Nanobody mutations against a DUF4258 domain-containing protein

The target was a DUF4258 domain-containing protein from Actinomycetes, possibly just one domain of it.

Target sequence: MISDVIEWDENNLDHACRRLTAVEIEQVISNAASYRRHRRYPDRVLFTDSAHGGKRATVVARYDAGRRRIRPITAWEEP

Starting nanobody, numbered sequentially along the chain: QVQLVESGGGLVQAGGSLRLSCAASGFTFSPEEMNWFRRAPGKEREFVAAIDLRRGTTFYTDSVQGRFTISRDHAKNTVSLQMNSLRPEDTAVYYCAAAVLSGSRLEYYWGQGTRVTVSA

The two are predicted to dock like this:
Amino acid sequence: MISDVIEWDENNLDHACRRLTAVEIEQVISNAASYRRHRRYPDRVLFTDSAHGGKRATVVARYDAGRRRIRPITAWEEP
Amino acid sequence: QVQLVESGGGLVQAGGSLRLSCAASGFTFSPEEMNWFRRAPGKEREFVAAIDLRRGTTFYTDSVQGRFTISRDHAKNTVSLQMNSLRPEDTAVYYCAAAVLSGSRLEYYWGQGTRVTVSA
């Protein structure tokens, strides 16, 4: 099965995980049936779905479809 | 070989307390994050708490906020979950998980779980 790779390093890990854990962020991305493109920044996408336990959240990530890389930028819990 | 071993589970009456521990060994690199998940009978595994080991930032699911405390033991690679004011709905198998950065990917390791039963 070919899937896009969620990429982490020192440049995004701390920033992206200020409100949700890396585990929660990856669950949201994995559970999402679709994503929305950012209105202004075409390399950014938004995923909205559940993490474990039913928490709903949105993850903003940079998506490089040519390299099949998803780089989380930030995330927050939805009301 | 990487191993995560949970301990501290048991039977307790509602309103009581338990402290879970997770001992980690065999890691080449320290985990970025340690987590607790739980699975209640007939339900899916759910997130409970996490600690970011670089900054010490903690995260909790809403239903345990204010009752549970995740902490890092001064012993390396040991994480604890203090569970106070326990309720019957906290009954579950509790799993420790570690996220380790390997190259540019997070790799996840899981323990076998420890059972917590909270009686009315």

Structures and outcomes alike came from computation, with no assay behind any of them.

1. The first mutant made two CDR2 changes to the starting parent, Asp52→Gly and Arg55→Glu. Asp52 had sat near the target's like-charged Asp14, while Arg55 hydrogen-bonded to that residue's backbone, close to target Arg18. The pair was predicted to diminish binding. No reliable pose emerged, so any relief of charge repulsion was apparently not enough.

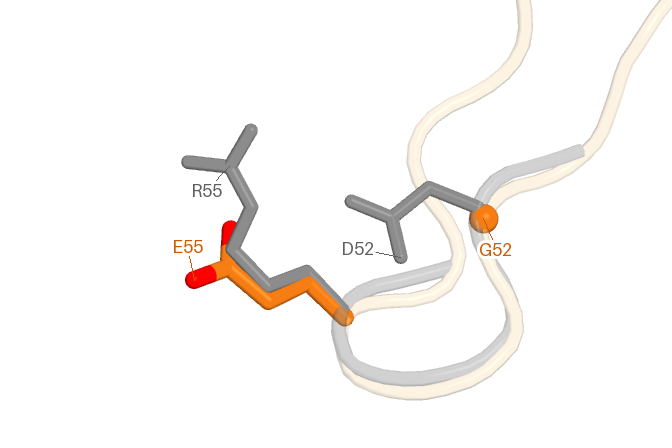
Arg55→Glu and Asp52→Gly, parent overlaid on the mutant pose, with old side chains gray, new ones orange and no target residue (otherwise blue) near enough to draw. Each close-up shows one of several predicted models, with close polar atoms joined by dashes; the description keeps to bonds found in a majority of the models.

2. Phe59→Asp in CDR2 came with Gly103→Trp and Arg105→Thr in CDR3. Phe59 had lain across target Arg18 through Thr21, Gly103 grazed target Trp8, and Arg105 touched target Val5. This mutant was expected to be a weaker binder. Its placement was uncertain, but losing the broad aromatic contact was a plausible cost.

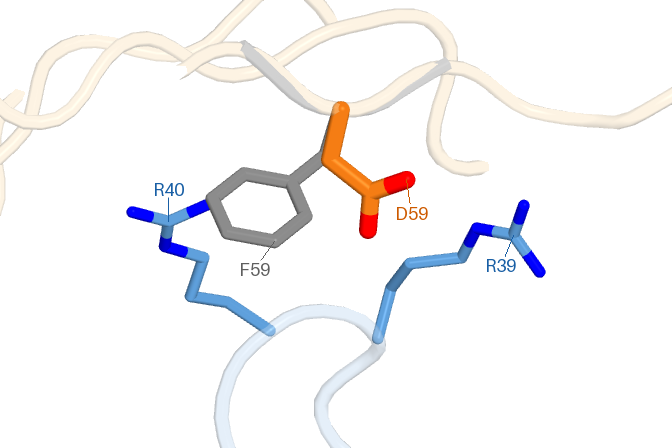
Phe59→Asp, parent overlaid, with target Arg39 and Arg40.

3. Ser30→Arg changed a CDR1 residue with no consistent contact, and Arg54→Ser a CDR2 residue that only brushed target Leu13 and Asp14. Together they were computed to be unfavorable. The complex was poorly defined, and such faint original contacts did not explain the result.

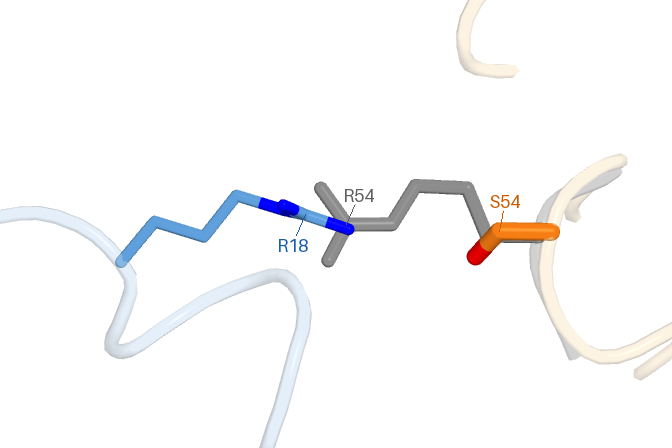
Arg54→Ser, parent overlaid, with target Arg18.

4. Arg55→Leu and Leu106→Asn replaced the hydrogen-bond donor to target Asp14 and a CDR3 residue resting on target Trp8. The mutant was predicted to bind worse, and its contacts could not be assigned. Leucine's side chain cannot donate that bond, and polar asparagine may have suited the indole ring poorly.

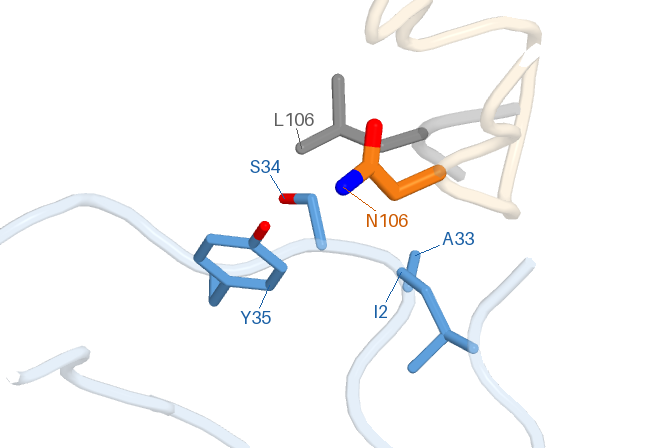
Leu106→Asn, parent overlaid, with target Ile2, Ala33, Ser34 and Tyr35.

5. Glu32→Asp and Arg54→Lys preserved both charges. Glu32, in CDR1, had leaned on target Leu13, which Arg54 lightly touched. The mutations were predicted to diminish binding and left no trustworthy pose. Side-chain reach or shape may have mattered beyond charge.

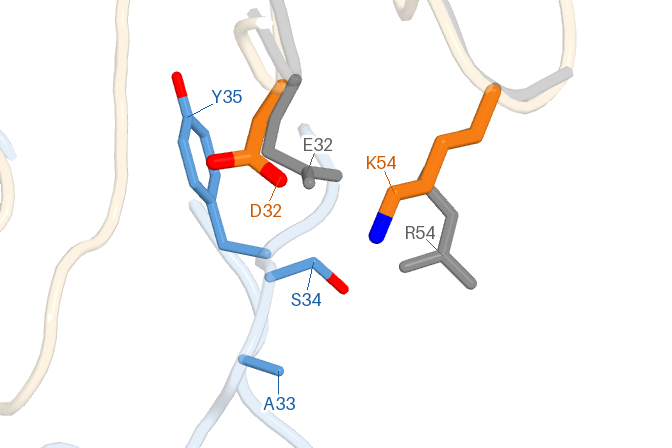
Glu32→Asp and Arg54→Lys, parent overlaid, with target Ala33, Ser34 and Tyr35.

6. Glu33→Phe in CDR1 was paired with Arg54→Asn at the interface's edge. Glu33 had packed against target Thr21 and hydrogen-bonded to the backbone of target Ala22 and Val23. A weaker binder was expected. No dependable arrangement was found, possibly because a phenyl ring cannot replace a carboxylate as a partner for backbone amides.

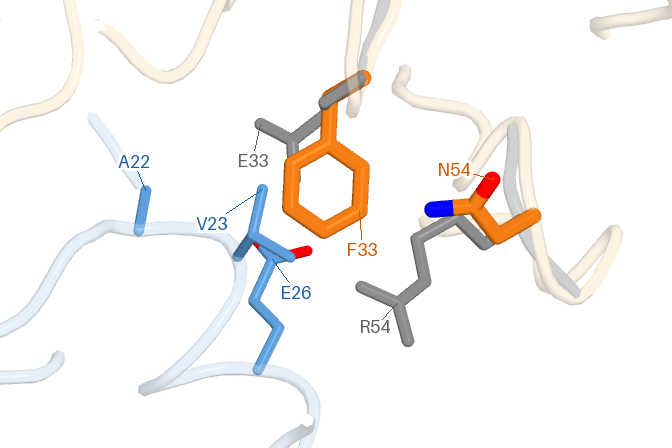
Glu33→Phe and Arg54→Asn, parent overlaid, with target Ala22, Val23 and Glu26.

7. Arg54→Ala, Leu101→Val and Arg105→Lys shortened three side chains. Arg54 had made only glancing contact, while in CDR3 Leu101 met target Trp8 and Arg105 met target Val5. The set was computed to be unfavorable. The binding geometry was unresolved, so looser packing remained only a guess.

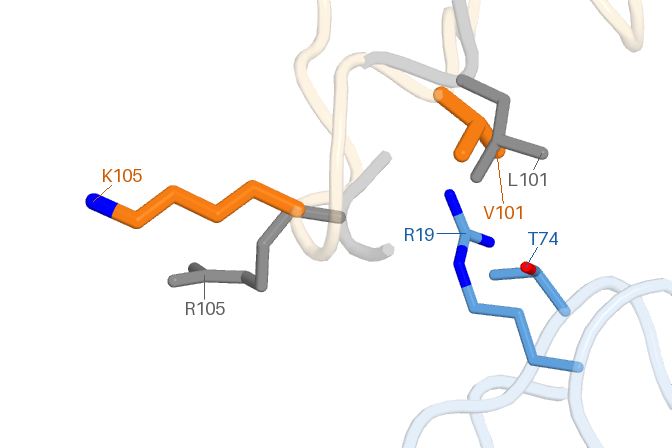
Leu101→Val and Arg105→Lys, parent overlaid, with target Arg19 and Thr74.

8. Glu33→Phe returned with Leu106→Ile, altering the residues that met the target's Ala22–Val23 backbone and Trp8, respectively. This mutant was predicted to bind worse and could not be placed reliably. Suspicion again fell on the missing carboxylate, although isoleucine's different branching could have contributed.

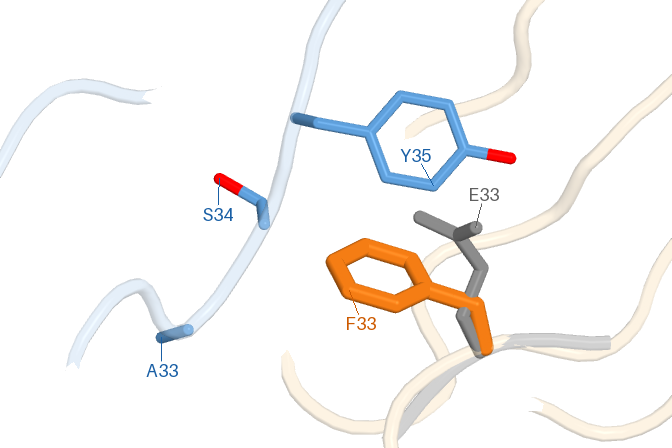
Glu33→Phe, parent overlaid, with target Ala33, Ser34 and Tyr35.

9. Glu32→Phe, Glu33→Ile and Phe59→Ile were tried together. On the target, the old residues had touched Leu13, Thr21 through Val23, and Arg18 through Thr21, respectively. The combination was predicted to diminish binding. Without a credible pose the cause was unclear, though the side-chain hydrogen bonds of Glu33 were no longer possible.

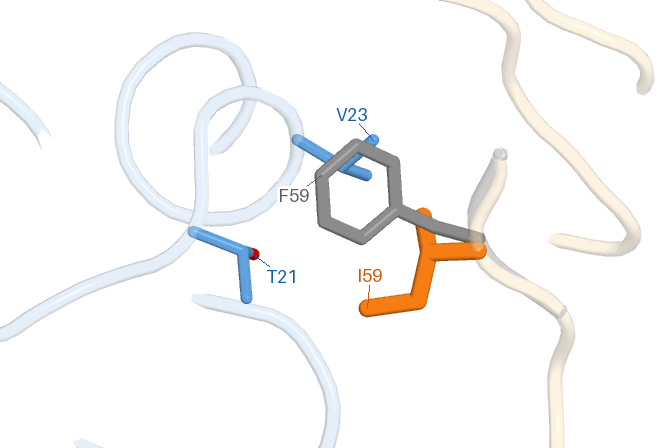
Phe59→Ile, parent overlaid, with target Thr21 and Val23.

10. Gly103→Arg and Ser104→Arg added positive charge to CDR3. Gly103 had skimmed target Trp8, while Ser104 touched target Glu7 and shared a backbone hydrogen bond with Trp8. Predicted binding was essentially unchanged, and the parent was kept. Arg103 found no steady partner. Arg104 retained the backbone bond and formed salt bridges with target Glu7 and Asp9, perhaps offset by desolvation and repulsion from target Arg71.

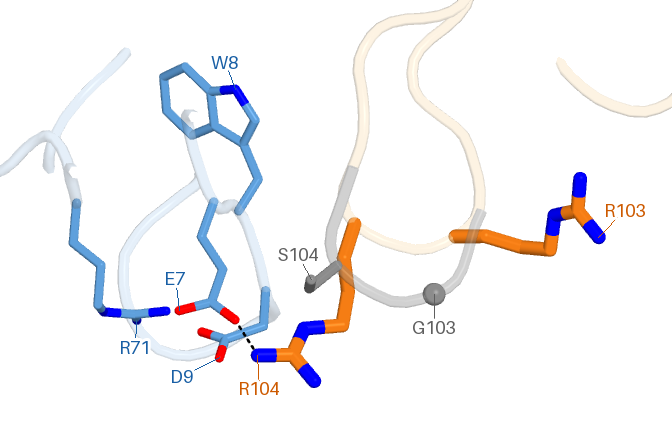
Ser104→Arg and Gly103→Arg with target Glu7, Trp8, Asp9 and Arg71.

11. Glu32→Tyr, Arg55→Glu and Phe59→Tyr changed the residues facing the target's Leu13, Asp14 and Arg18–Thr21 loop, respectively. The mutant was expected to be a weaker binder, and its orientation was uncertain. As in mutant 1, glutamate could not donate Arg55's hydrogen bond, but either tyrosine might also have been responsible.

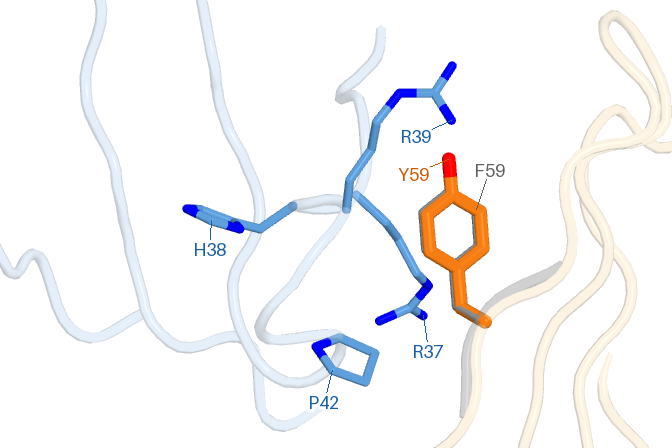
Phe59→Tyr, parent overlaid, with target Arg37, His38, Arg39 and Pro42.

12. Phe29→Arg and Glu32→Phe both lay in CDR1, where Phe29 had no regular contact and Glu32 rested on target Leu13. They were predicted to boost binding greatly, and this mutant became the parent. Phe32 packed against target Leu13 and Ala22, while Arg29 made no lasting contact. Elsewhere, Arg54 gained a salt bridge to target Glu10, Leu101 reached target Asp9, and Tyr108 hydrogen-bonded to target Glu26. A ring probably suited the nonpolar patch better than a carboxylate, though neither mutation was tested alone. In mutant 9, the accompanying changes may have masked that benefit.

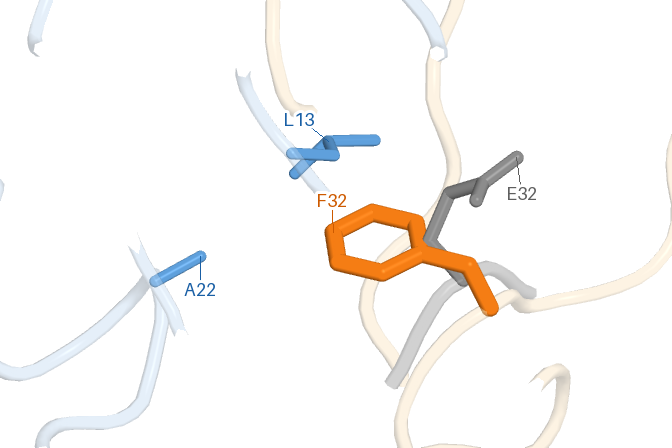
Glu32→Phe with target Leu13 and Ala22.

13. Asp52→Asn and Thr58→Leu in CDR2 were combined with Gly103→Ser. In this parent, Asp52 and Thr58 had no consistent partners, and Gly103 grazed target Trp8. The mutant was predicted to bind far better, so all three mutations were carried forward. Asn52 only brushed target Cys17, Ser103 brushed target Trp8 and Asp9, and Leu58 had no steady contact. Phe32 traded target Ala22 for Cys17, Glu33 gained packing on Ala22 and Arg55 on target Arg18, and Leu106 lost target Glu26. The new side chains' contacts did not explain so large a gain. Subtle loop shifts, or less negative charge near an acidic surface, may have helped.

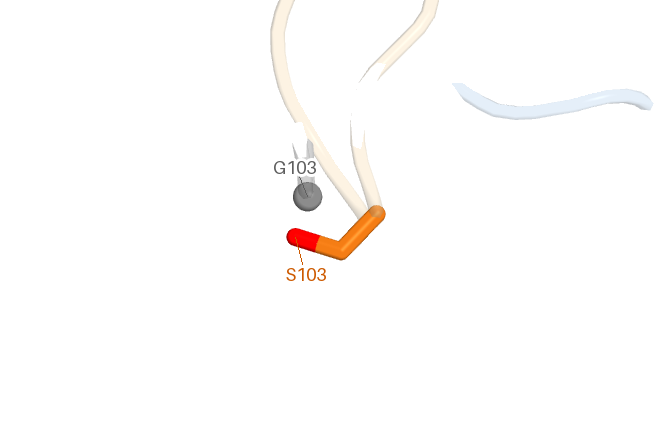
Gly103→Ser, with no target residue close enough to draw.

14. Phe32→Arg accompanied two reversions, Leu58→Thr and Ser103→Gly. Phe32 had covered target Leu13 and Cys17, Leu58 lacked a partner, and Ser103 skimmed target Trp8 and Asp9. The set was computed to be strongly unfavorable. Arg32 still touched Leu13 and formed a salt bridge with target Glu10, but lost the packing on Cys17. An ion pair was probably a poor trade for the ring, although the reversions could have shared the blame.

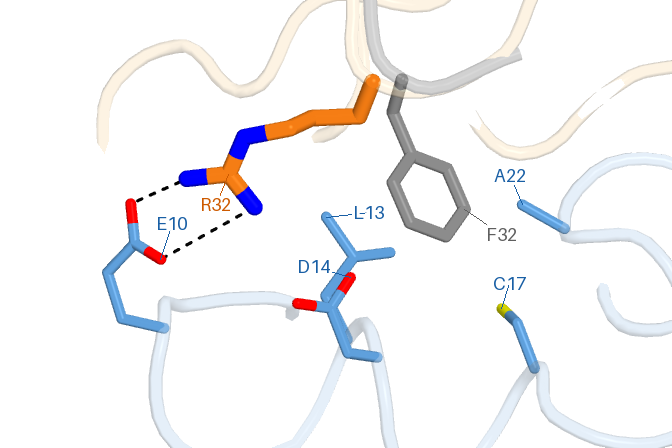
Phe32→Arg with target Glu10, Leu13, Asp14, Cys17 and Ala22.

15. Arg55→Trp, Leu101→Tyr and Arg105→Leu came next. On the target, the old residues had engaged Asp14 and Arg18, the patch of Trp8 through Glu10 plus Leu13, and Val5, respectively. A much weaker binder was expected. The pose was unreliable, leaving crowding by Tyr101 and loss of Arg55's backbone bond as untested explanations.

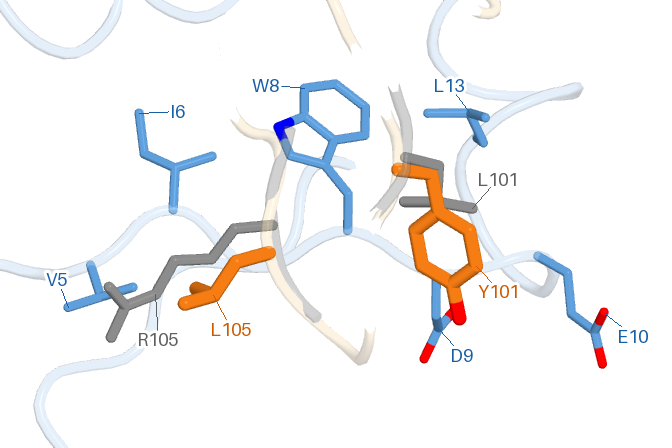
Leu101→Tyr and Arg105→Leu with target Val5, Ile6, Trp8, Asp9, Glu10 and Leu13.

16. Phe32→Met, Arg55→Asp and Leu106→Met were made together. Phe32 had touched target Leu13 and Cys17, Arg55 target Asp14 and Arg18, and Leu106 target Trp8 and Leu13. The mutations were predicted to diminish binding sharply, with no well-defined complex. Aspartate might have been repelled by Asp14, and flexible methionines might have packed less snugly.

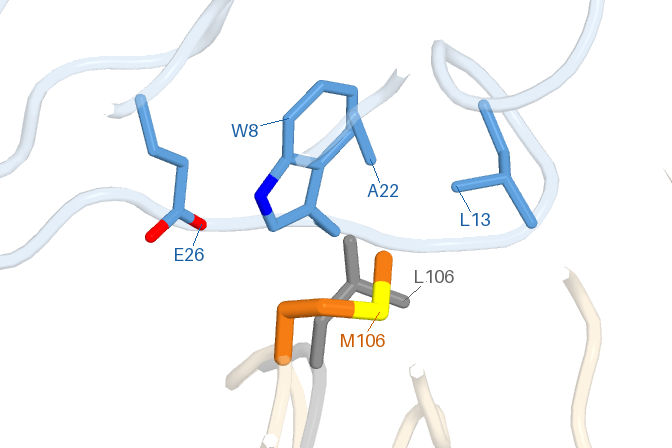
Leu106→Met with target Trp8, Leu13, Ala22 and Glu26.

17. Glu33→Gln was joined by Ser103→Gln and Tyr108→His in CDR3. Glu33 had held target Thr21 through Val23, Ser103 grazed target Trp8 and Asp9, and Tyr108 lay against target Val23 and Glu26. The mutant was predicted to bind far worse. Gln33 still touched Thr21 but lost the backbone hydrogen bonds, Gln103 had no stable contact, and His108 kept a hydrogen bond to Glu26 without the packing. Arg55 also let go of target Asp14 and Arg18. A neutral amide probably held the backbone less well than a carboxylate, and the smaller ring may have added to the loss.

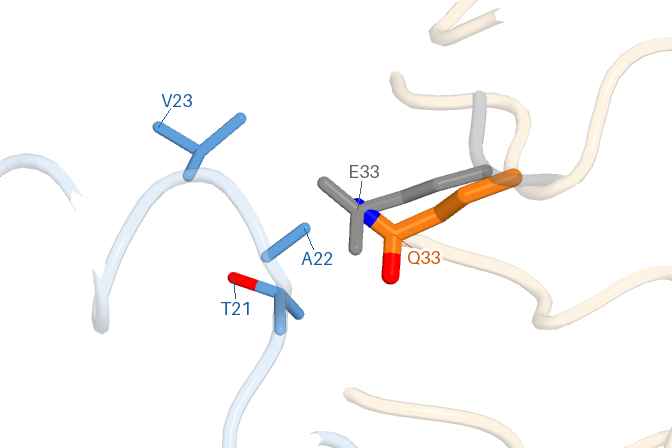
Glu33→Gln with target Thr21, Ala22 and Val23.

The best design overall was mutant 13, carrying Phe29→Arg, Glu32→Phe, Asp52→Asn, Thr58→Leu and Gly103→Ser. It was expected to be a far stronger binder than the start, with moderate confidence in its modelled interface.

Final sequence: QVQLVESGGGLVQAGGSLRLSCAASGFTRSPFEMNWFRRAPGKEREFVAAINLRRGTLFYTDSVQGRFTISRDHAKNTVSLQMNSLRPEDTAVYYCAAAVLSSSRLEYYWGQGTRVTVSA

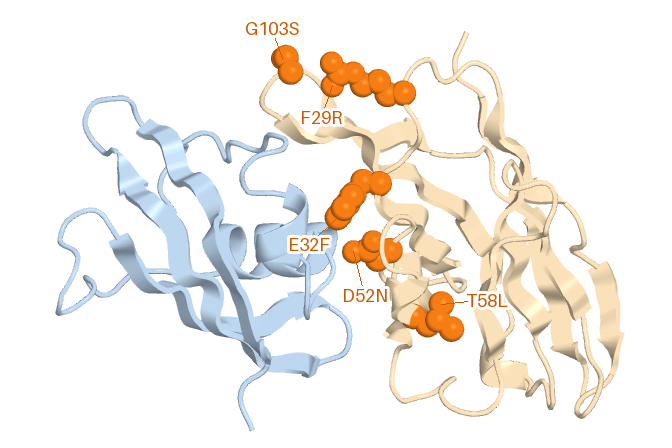
The whole final complex, target pale blue and nanobody pale orange, with side chains that differ from the start as orange spheres.

For this target, the predictions favored nonpolar packing combined with hydrogen bonds to its backbone. The packing came from an aromatic ring at binder position 32 against target Leu13 and Cys17, leucines at 101 and 106 around target Trp8 and Leu13, Phe59 along target Arg19 through Thr21, and Tyr108 on target Val23 and Glu26. Framework Phe47 also met target His52, and Arg105 met target Val5. The favored polar groups were a carboxylate at binder position 33 for the target's Ala22–Val23 backbone, arginine at 55 for its Asp14 backbone, and arginine at 54 for its Glu10. Position 104 bonded through its own backbone and accepted serine or arginine.

The predictions argued against replacing the binder's Glu33, Arg54, Arg55, Phe59, Leu101, Arg105 or Leu106, since every mutant that did so fared worse, and extra salt bridges did not guarantee a gain. Because mutations always came in groups, these single-position preferences remained inferences.